Interviewer: How does a nanobody grip a patch where greasy side chains lie among charges and exposed backbone groups? That is the problem on this Lon N-terminal domain-containing protein from Colwelliaceae.

The target sequence is: MKNLNVTLPIFPLPVFLLPGGVTKLRIFEPRYLKMVSTASSGQGFVLWLQDKNIIANESSTSMPWGSWVDIINFDQGDDGILEIDVKCKSLVVIKSIAHDENNLHFGDVSCIAHWSEIHVDMAKGKLSTSLASVFAENERLDDLYPTKGLNDSHWVLARWLEILPIELNVKNAFVVSYSFKEAKAFVESVILE

The starting nanobody is: QLQLVESGGGLVQAGGSMRLSCAASGTPLIFYMGWHRQAPGKQRELVARIRFGRTYYDDSVKGRFTISRDNTKNTVYLQMNSLKVEDTAVYYCAALPFSLFWDGKPEYYWGQGTQVTVSS

The predicted pose of the binder on its target:
């Protein structure tokens, strides 16, 4: 098995996104507009999870991981700002970071696995039915997922972790491959109790 | 941006009733709505909240206060019955939306507060 490093553009944002997750981004800075034009015909880019409070301290510990995303849709907001939909295809560890002349980050990344547990059928479970009701109440969110994995434990838990209004350092605990049971218990405690 | 507008406060005699309302504008999908209160010289404390139709009440108000939510208007109500002098406080509406679309940090939104005064 080859251990492949890929050099990708890196977009530091306070956005938590797990495999199969989709989100909308608004792109207005020239460096990121150029990144998007290049990434749409290439290998995508990395969302590097960052706390905006940490950006004020250049010596802050950046998270060693990010979400490798593909751009799956382009749109323009009413204000003329580019909107893109991005889908996470893998988690990555960020091995190195550099800047180009436009202060755009680039770096070497390697794919890492997410939850290793066997997928469990969650159809008709309270977590799945509650998540379905959240989609039904928000058309913009619902439209991001034309096909929904509401019968799949990993898909359901990942979507909950992404949308729950909890601090990023708490969500970050559920990135490691062995965190499935802890993630399930946590989401159940927030949603069902 | 999400804004909260409280109404319904005022002066009431002990044993009386009062209904507070909080309307949320800006219409994001809201995970949590609730009422907190702050009596003079004390810390703000949770009174009641509603999350997915599930309610919580502080022990000091259980059985006397009822929280309800009209999702079609994004409005939460607090019906306060059998009021006591110790219920005197500024009552604040709070809301916590889901973290959707590039929002990474959870952030509570607060109303300006409405005074409730219970006289003996």
């Amino acid at each position: 098995m080859k251990n492949l490093n890929v050099t990708l553009p890196i977009f530091p944002l306070p956005v938590f996104l797990l495999p199969g997750g989709v989100t909308k981004l608004r792109i207005f800075e020239p460096r990121y507009l150029k990144m998007v034009s290049t990434a749409s015909s290439g290998q995508g880019f990395v969302l590097w999870l960052q706390d905006k409070n940490i950006i004020a301290n250049e010596s802050s510990t950046s998270m060693p991981w990010g979400s490798w995303v593909d751009i799956i849709n382009f749109d323009q907001g009413d204000d003329g700002i580019l909107e893109i939909d991005v889908k996470c295809k893998s988690l990555v560890v960020i091995k190195s970071i550099a800047h180009d002349e436009n202060n755009l980050h680039f770096g070497d990344v390697s794919c890492i696995a997410h939850w290793s547990e066997i997928h469990v059928d969650m159809a008709k479970g309270k977590l799945s039915t509650s998540l379905a009701s959240v989609f039904a109440e928000n058309e913009r969110l619902d439209d991001l997922y034309p096909t929904k994995g509401l019968n799949d434990s990993h898909w359901v838990l990942a979507r909950w972790l992404e949308i729950l209004p909890i601090e990023l350092n708490v969500k970050n605990a559920f990135v490691v491959s062995y965190s499935f049971k802890e993630a399930k218990a946590f989401v159940e405690s927030v949603i069902l109790e | 941006q999400l804004q909260l507008v409280e109404s319904g406060g005022g002066l009431v005699q002990a044993g009386g009733s009062m209904r507070l309302s909080c309307a949320a504008s800006g219409t994001p999908l809201i995970f949590y709505m609730g009422w907190h209160r702050q009596a003079p010289g004390k810390q703000r404390e949770l009174v009641a909240r509603i999350r997915f139709g599930r309610t919580y009440y502080d022990d000091s108000v259980k059985g006397r206060f009822t929280i309800s939510r009209d999702n079609t208007k994004n409005t939460v109500y607090l019906q306060m019955n059998s009021l006591k002098v110790e219920d005197t406080a500024v009552y604040y509406c709070a809301a916590l939306p889901f973290s959707l679309f590039w929002d990474g940090k959870p952030e509570y939104y607060w109303g300006q507060g409405t005074q409730v005064t219970v006289s003996s």

Designer: It has to cover nonpolar surface without stranding polar groups. The structures and outcomes here are all computed predictions of binding, with nothing measured. Numbering runs sequentially along each chain, without an antibody scheme. Each candidate is built from, and compared with, the best design so far, the reference.

Interviewer: The first candidate is F52→H/L96→H/P97→R. What do those binder residues touch?

Designer: F52 in CDR2 rests against target V134, W160 and I191; in CDR3, L96 meets target P165 and P97 grazes it. Predicted affinity falls. H52 only brushes I191, and binder P106 loses its contacts. Polar replacements probably suit this oily surface poorly.

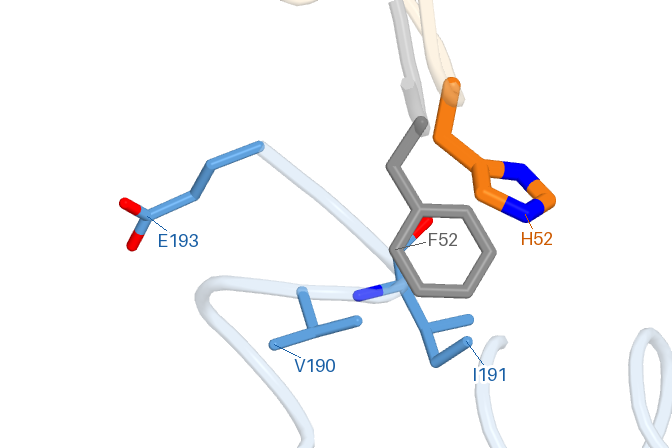
F52→H near target V190, I191 and E193, with the old binder laid onto the new pose, the old side chain gray, the new orange and target residues blue. Each close-up shows one of several predicted models, with close polar atoms joined by dashes; a bond that most other predictions lack is treated as absent in the text.

Interviewer: And F52→P/G104→I?

Designer: Besides that same ring, this replaces a CDR3 glycine skimming target P14, I166 and L168. It comes out behind in the prediction. P52 hardly reaches target I191 and I104 finds no lasting partner, so lost packing or altered loop shape may be responsible.

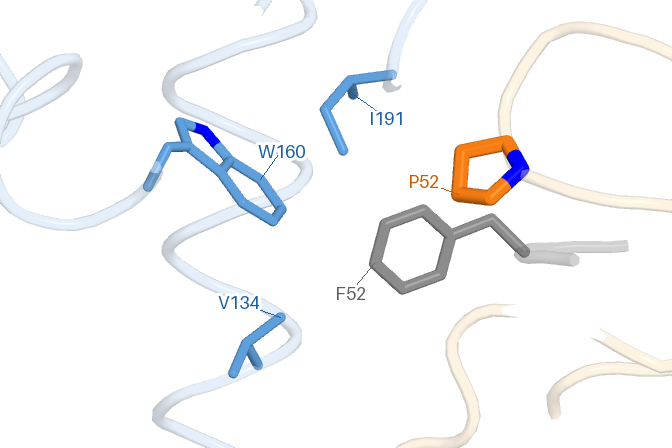
F52→P beside target V134, W160 and I191.

Interviewer: What about P28→D/W102→G?

Designer: P28 in CDR1 has no stable contact, and W102 in CDR3 only grazes target P14, V15, T23 and K24. Predicted affinity rises, making this the reference. D28 stays unengaged, while the G102 backbone hydrogen-bonds to T23. Shedding an underused ring may let the loop settle, though neither substitution is tested alone.

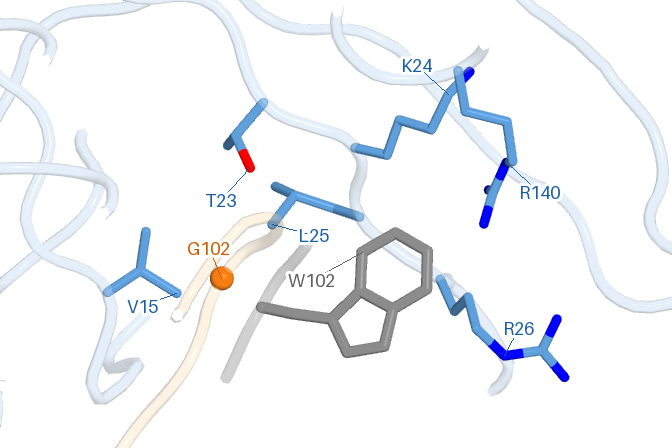
W102→G near target V15, T23, K24 and R140.

Interviewer: How does L29→G/F98→Y/P106→L fare?

Designer: L29 in CDR1 covers target V134 and E137. In CDR3, F98 sits on target V134, W160 and I163, and P106 along target P165, I166 and E167. Predicted affinity is about level, so the reference stays. L106 keeps those contacts, Y98 loses W160, and the G29 backbone bonds to target N138. Gains and losses may cancel.

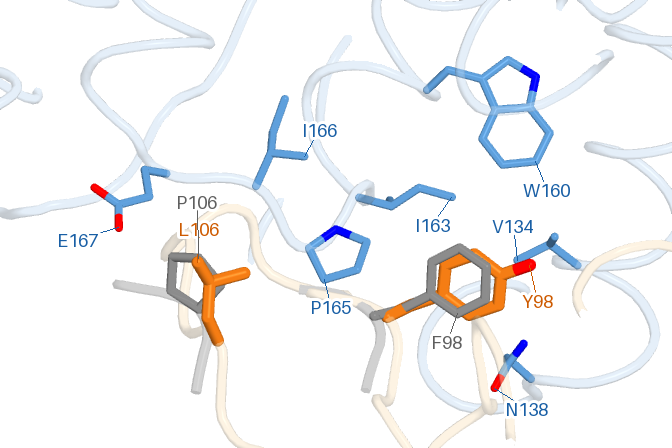
F98→Y/P106→L with target V134, W160, I163 and P165.

Interviewer: Take R54→W/L100→N/K105→R.

Designer: R54 in CDR2 bonds to the backbone of target L192, near the like charge of target K126. In CDR3, L100 contacts target N138 and I163, and K105 target E167. Predicted affinity falls sharply. W54 bonds to the target's I191 backbone and R105 forms a salt bridge with target D51, but N100 loses I163. That lost nonpolar contact may outweigh the new bonds.

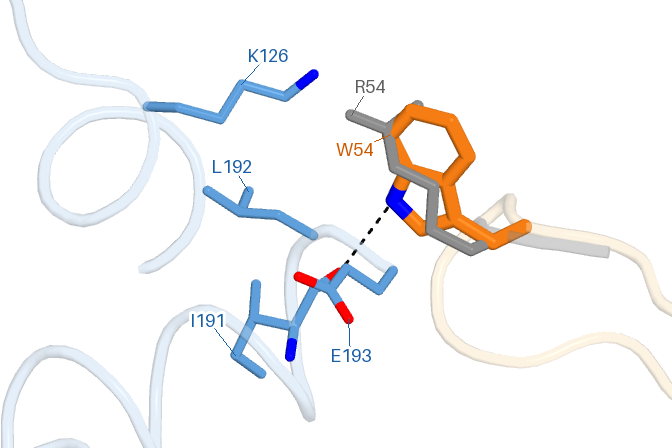
R54→W among target K126, I191, L192 and E193.

Interviewer: What happens with R51→Y/G102→S?

Designer: R51 in CDR2 hydrogen-bonds to the target backbone at S189 and V190, and G102 to target T23. This candidate comes out far behind in the prediction. Y51 keeps only the V190 bond and S102 disengages, which suggests these polar anchors matter.

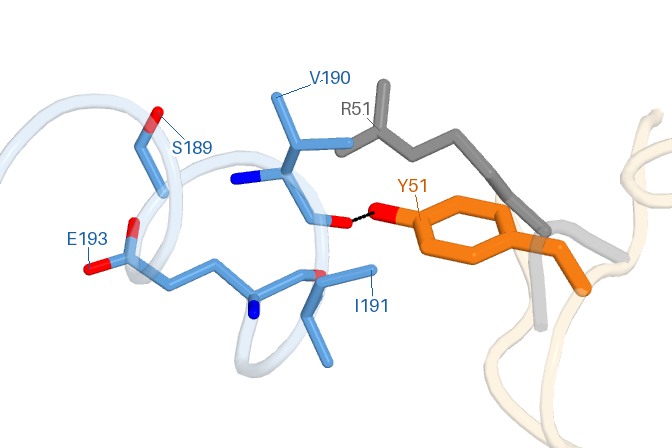
R51→Y near target S189, V190 and E193.

Interviewer: And R51→M/L96→M/F101→L?

Designer: R51 holds the target backbone, L96 touches target P165, and F101 in CDR3 lies among target K24, R140, L141 and L144. Predicted affinity falls steeply, and no reliable binding arrangement emerges. Losing a hydrogen-bond donor and a broad ring is a plausible cause, without contacts to confirm it.

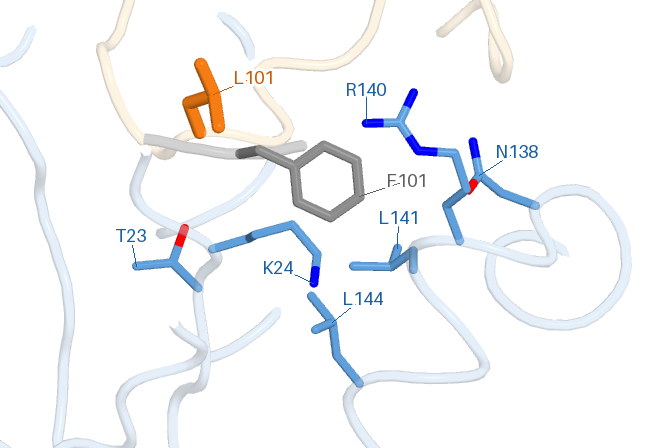
F101→L with target K24, R140, L141 and L144.

Interviewer: Where does L29→N/K105→H/P106→M land?

Designer: L29 meets target V134 and E137, K105 target E167, and P106 the target's P165 to E167 stretch. It lands behind in the prediction. M106 preserves its partners, but N29 moves to target N138 and H105 merely grazes P165. Thinner packing may explain it.

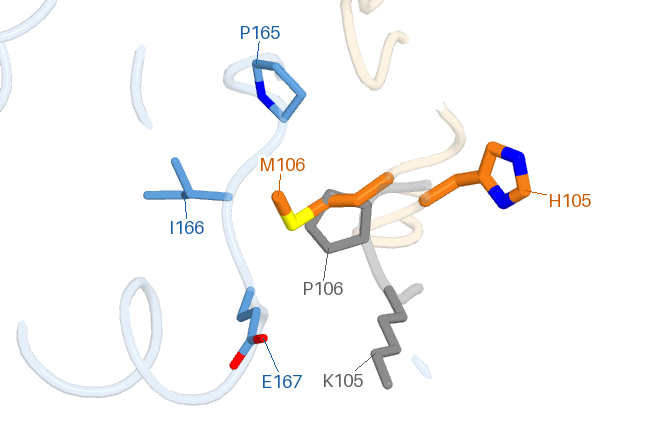
K105→H/P106→M along target P165, I166 and E167.

Interviewer: Consider F98→L/G102→W/P106→A.

Designer: F98 occupies the patch around target W160, G102 bonds to target T23, and P106 follows the target's P165 loop. Predicted affinity falls a long way, and the binder's placement is uncertain. The starting design accommodates W102, so I suspect the smaller side chains at 98 and 106 contribute.

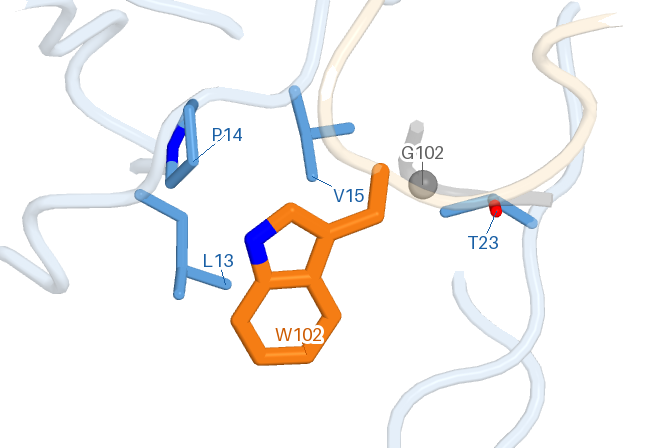
G102→W near target L13, P14, V15 and T23.

Interviewer: What of R51→A/P97→W/P106→N?

Designer: R51 bonds to target S189 and V190, while P97 grazes target P165 and P106 lies against it. The candidate is far behind in the prediction, with no trustworthy pose to inspect. Alanine cannot make arginine's side-chain bonds, and removing two prolines may loosen CDR3.

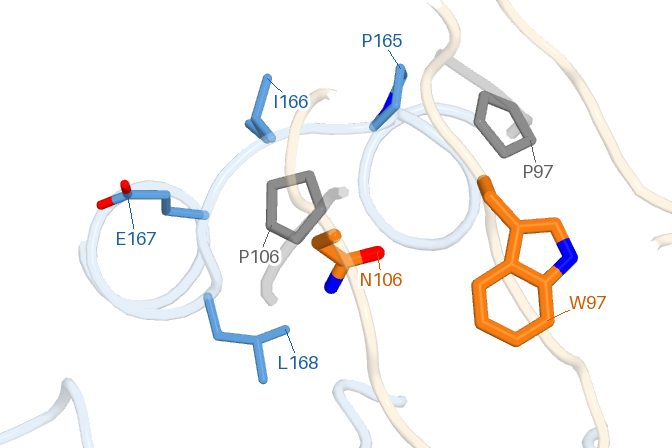
P97→W/P106→N beside target P165 through L168.

Interviewer: And F31→I/F98→V/L100→T?

Designer: F31 in CDR1 covers target L164, P165 and V190, while F98 and L100 share target I163. Predicted affinity falls heavily. The complex is too uncertain to read, but three smaller, beta-branched side chains probably leave the hydrophobic center underfilled.

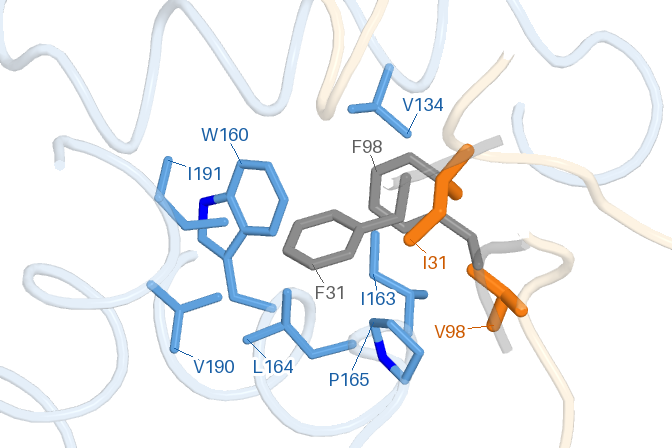
F31→I/F98→V with target V134, W160, I163, L164 and V190.

Interviewer: How about F31→L/R54→M/P97→W?

Designer: F31 has those same partners, R54 bonds to target L192, and P97 skims target P165. This comes out far behind in the prediction. The binder shifts: L31 trades target L164 and V190 for V134, M54 loses the hydrogen bond, and W97 has no consistent contact. F31 and R54 may help set the binder's orientation.

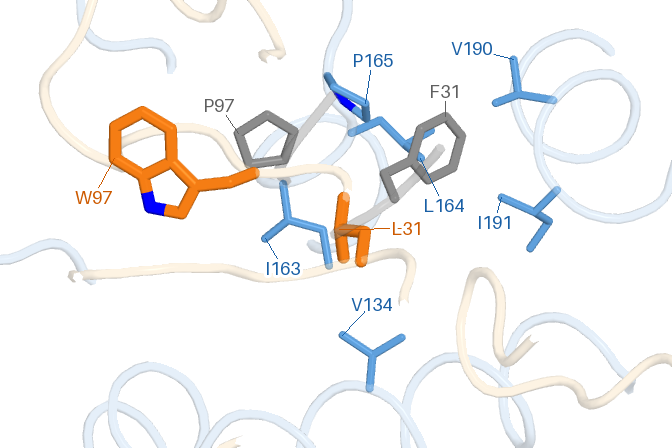
F31→L/P97→W near target V134, L164, P165 and V190.

Interviewer: What does R51→K/S99→Q/K105→E do?

Designer: R51 bonds to target S189 and V190, S99 in CDR3 pairs backbone to backbone with target I163, and K105 leans on target E167. Predicted affinity rises, and all three substitutions enter the reference. K51 bonds to the target backbone at V190 and E193, Q99 keeps its pairing and adds target P165, and E105 bonds to the backbone of target L168, despite the like charge of target D51 nearby. Lysine plausibly preserves a flexible, positive donor that tyrosine, methionine and alanine cannot supply, but the credit belongs to the set.

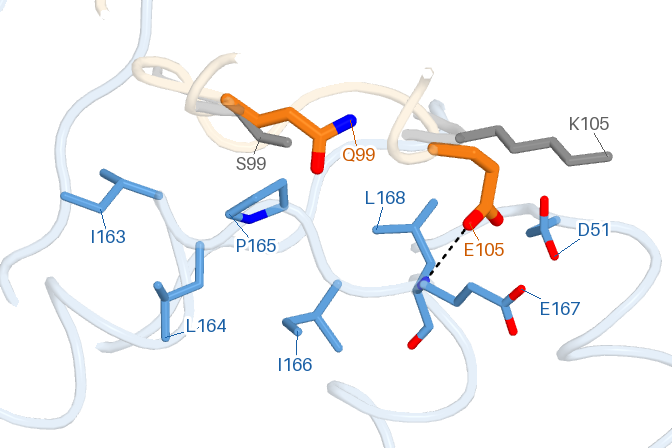
S99→Q/K105→E with target D51, I163, P165 and L168.

Interviewer: And F52→G/E105→K/Y108→L?

Designer: F52 covers target V134, W160 and I191, E105 holds target L168, and Y108 in CDR3 has no regular partner. Predicted affinity falls. G52 makes only glancing contact and K105 none that lasts, so losing packing and a backbone bond is the likely cost.

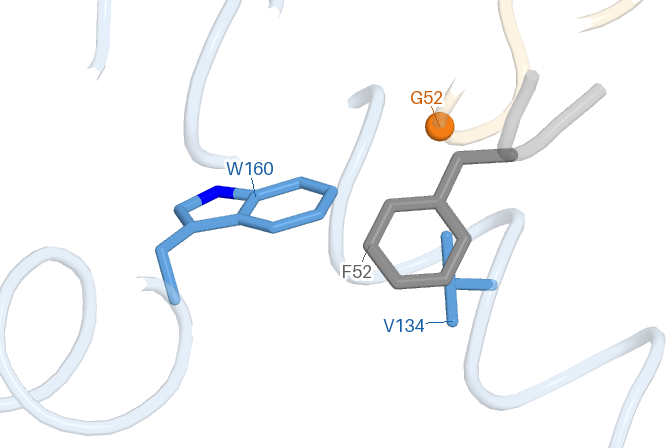
F52→G near target V134 and W160, with the old binder laid onto the new pose.

Interviewer: What comes of L96→Y/P106→M?

Designer: Both original residues rest on target P165, with P106 also on target I166 and E167. The candidate comes out far behind in the prediction. Those contacts survive, and binder E105 gains a salt bridge to target K52, but binder G102 and G104 lose backbone bonds to target F16 and P14. The added bulk may displace the middle of CDR3.

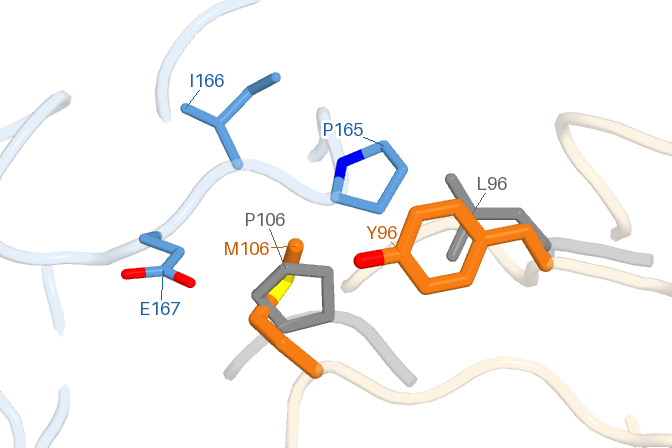
L96→Y/P106→M against target P165, I166 and E167.

Interviewer: How does F52→L/D103→V/Y108→L compare?

Designer: F52 spans target V134, W160 and I191, D103 in CDR3 just brushes target P14 and V15, and Y108 is unengaged. This comes out ahead in the prediction and becomes the reference. V103 now nestles against P14 and V15, plausibly a better match than a carboxylate. L52 retains only I191, yet holds it where histidine, proline and glycine do not. Leucine may simply be tolerated there.

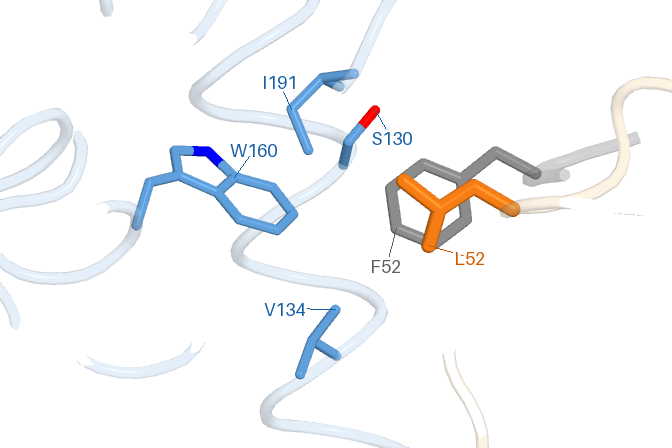
F52→L beside target S130, V134, W160 and I191.

Interviewer: Which design is best overall?

Designer: That one, carrying P28→D/R51→K/F52→L/S99→Q/W102→G/D103→V/K105→E/Y108→L. It is far ahead of the start in the prediction, with a confidently modelled interface.

Its sequence is: QLQLVESGGGLVQAGGSMRLSCAASGTDLIFYMGWHRQAPGKQRELVARIKLGRTYYDDSVKGRFTISRDNTKNTVYLQMNSLKVEDTAVYYCAALPFQLFGVGEPELYWGQGTQVTVSS

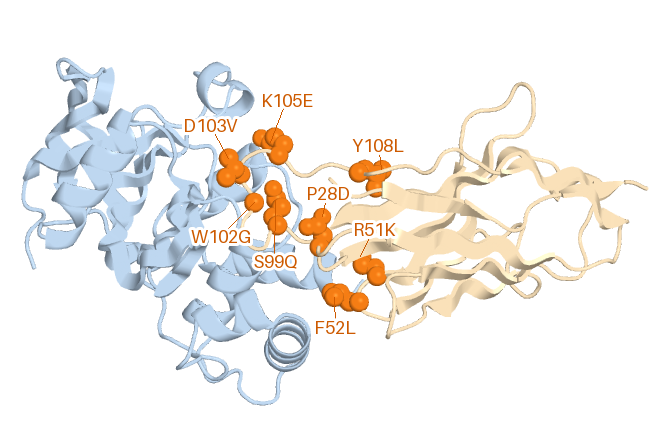
The final complex, with the target pale blue, the binder pale orange and side chains that differ from the start as orange spheres.

Interviewer: So what does this target want from a binder?

Designer: The substitutions come in groups, so single-position lessons are inferences. The predictions favor a hydrophobic center: aromatic rings at binder 31 and 98 and leucine at 100, covering target V134, W160, I163 to P165 and V190. Binder F101 extends that cover to target L141 and L144, while leucine or phenylalanine at 52 meets target I191.

Around it, they favor bonds to the target backbone from lysine or arginine at binder 51, glutamate at 105 and the main chain at 99 and 104. In CDR3 they also favor glycine at 102, a small nonpolar residue at 103, and L96 and P106 against target P165. They disfavor shrinking the central rings, making 100 polar, removing the positive donor at 51, or enlarging 96 and 106 together.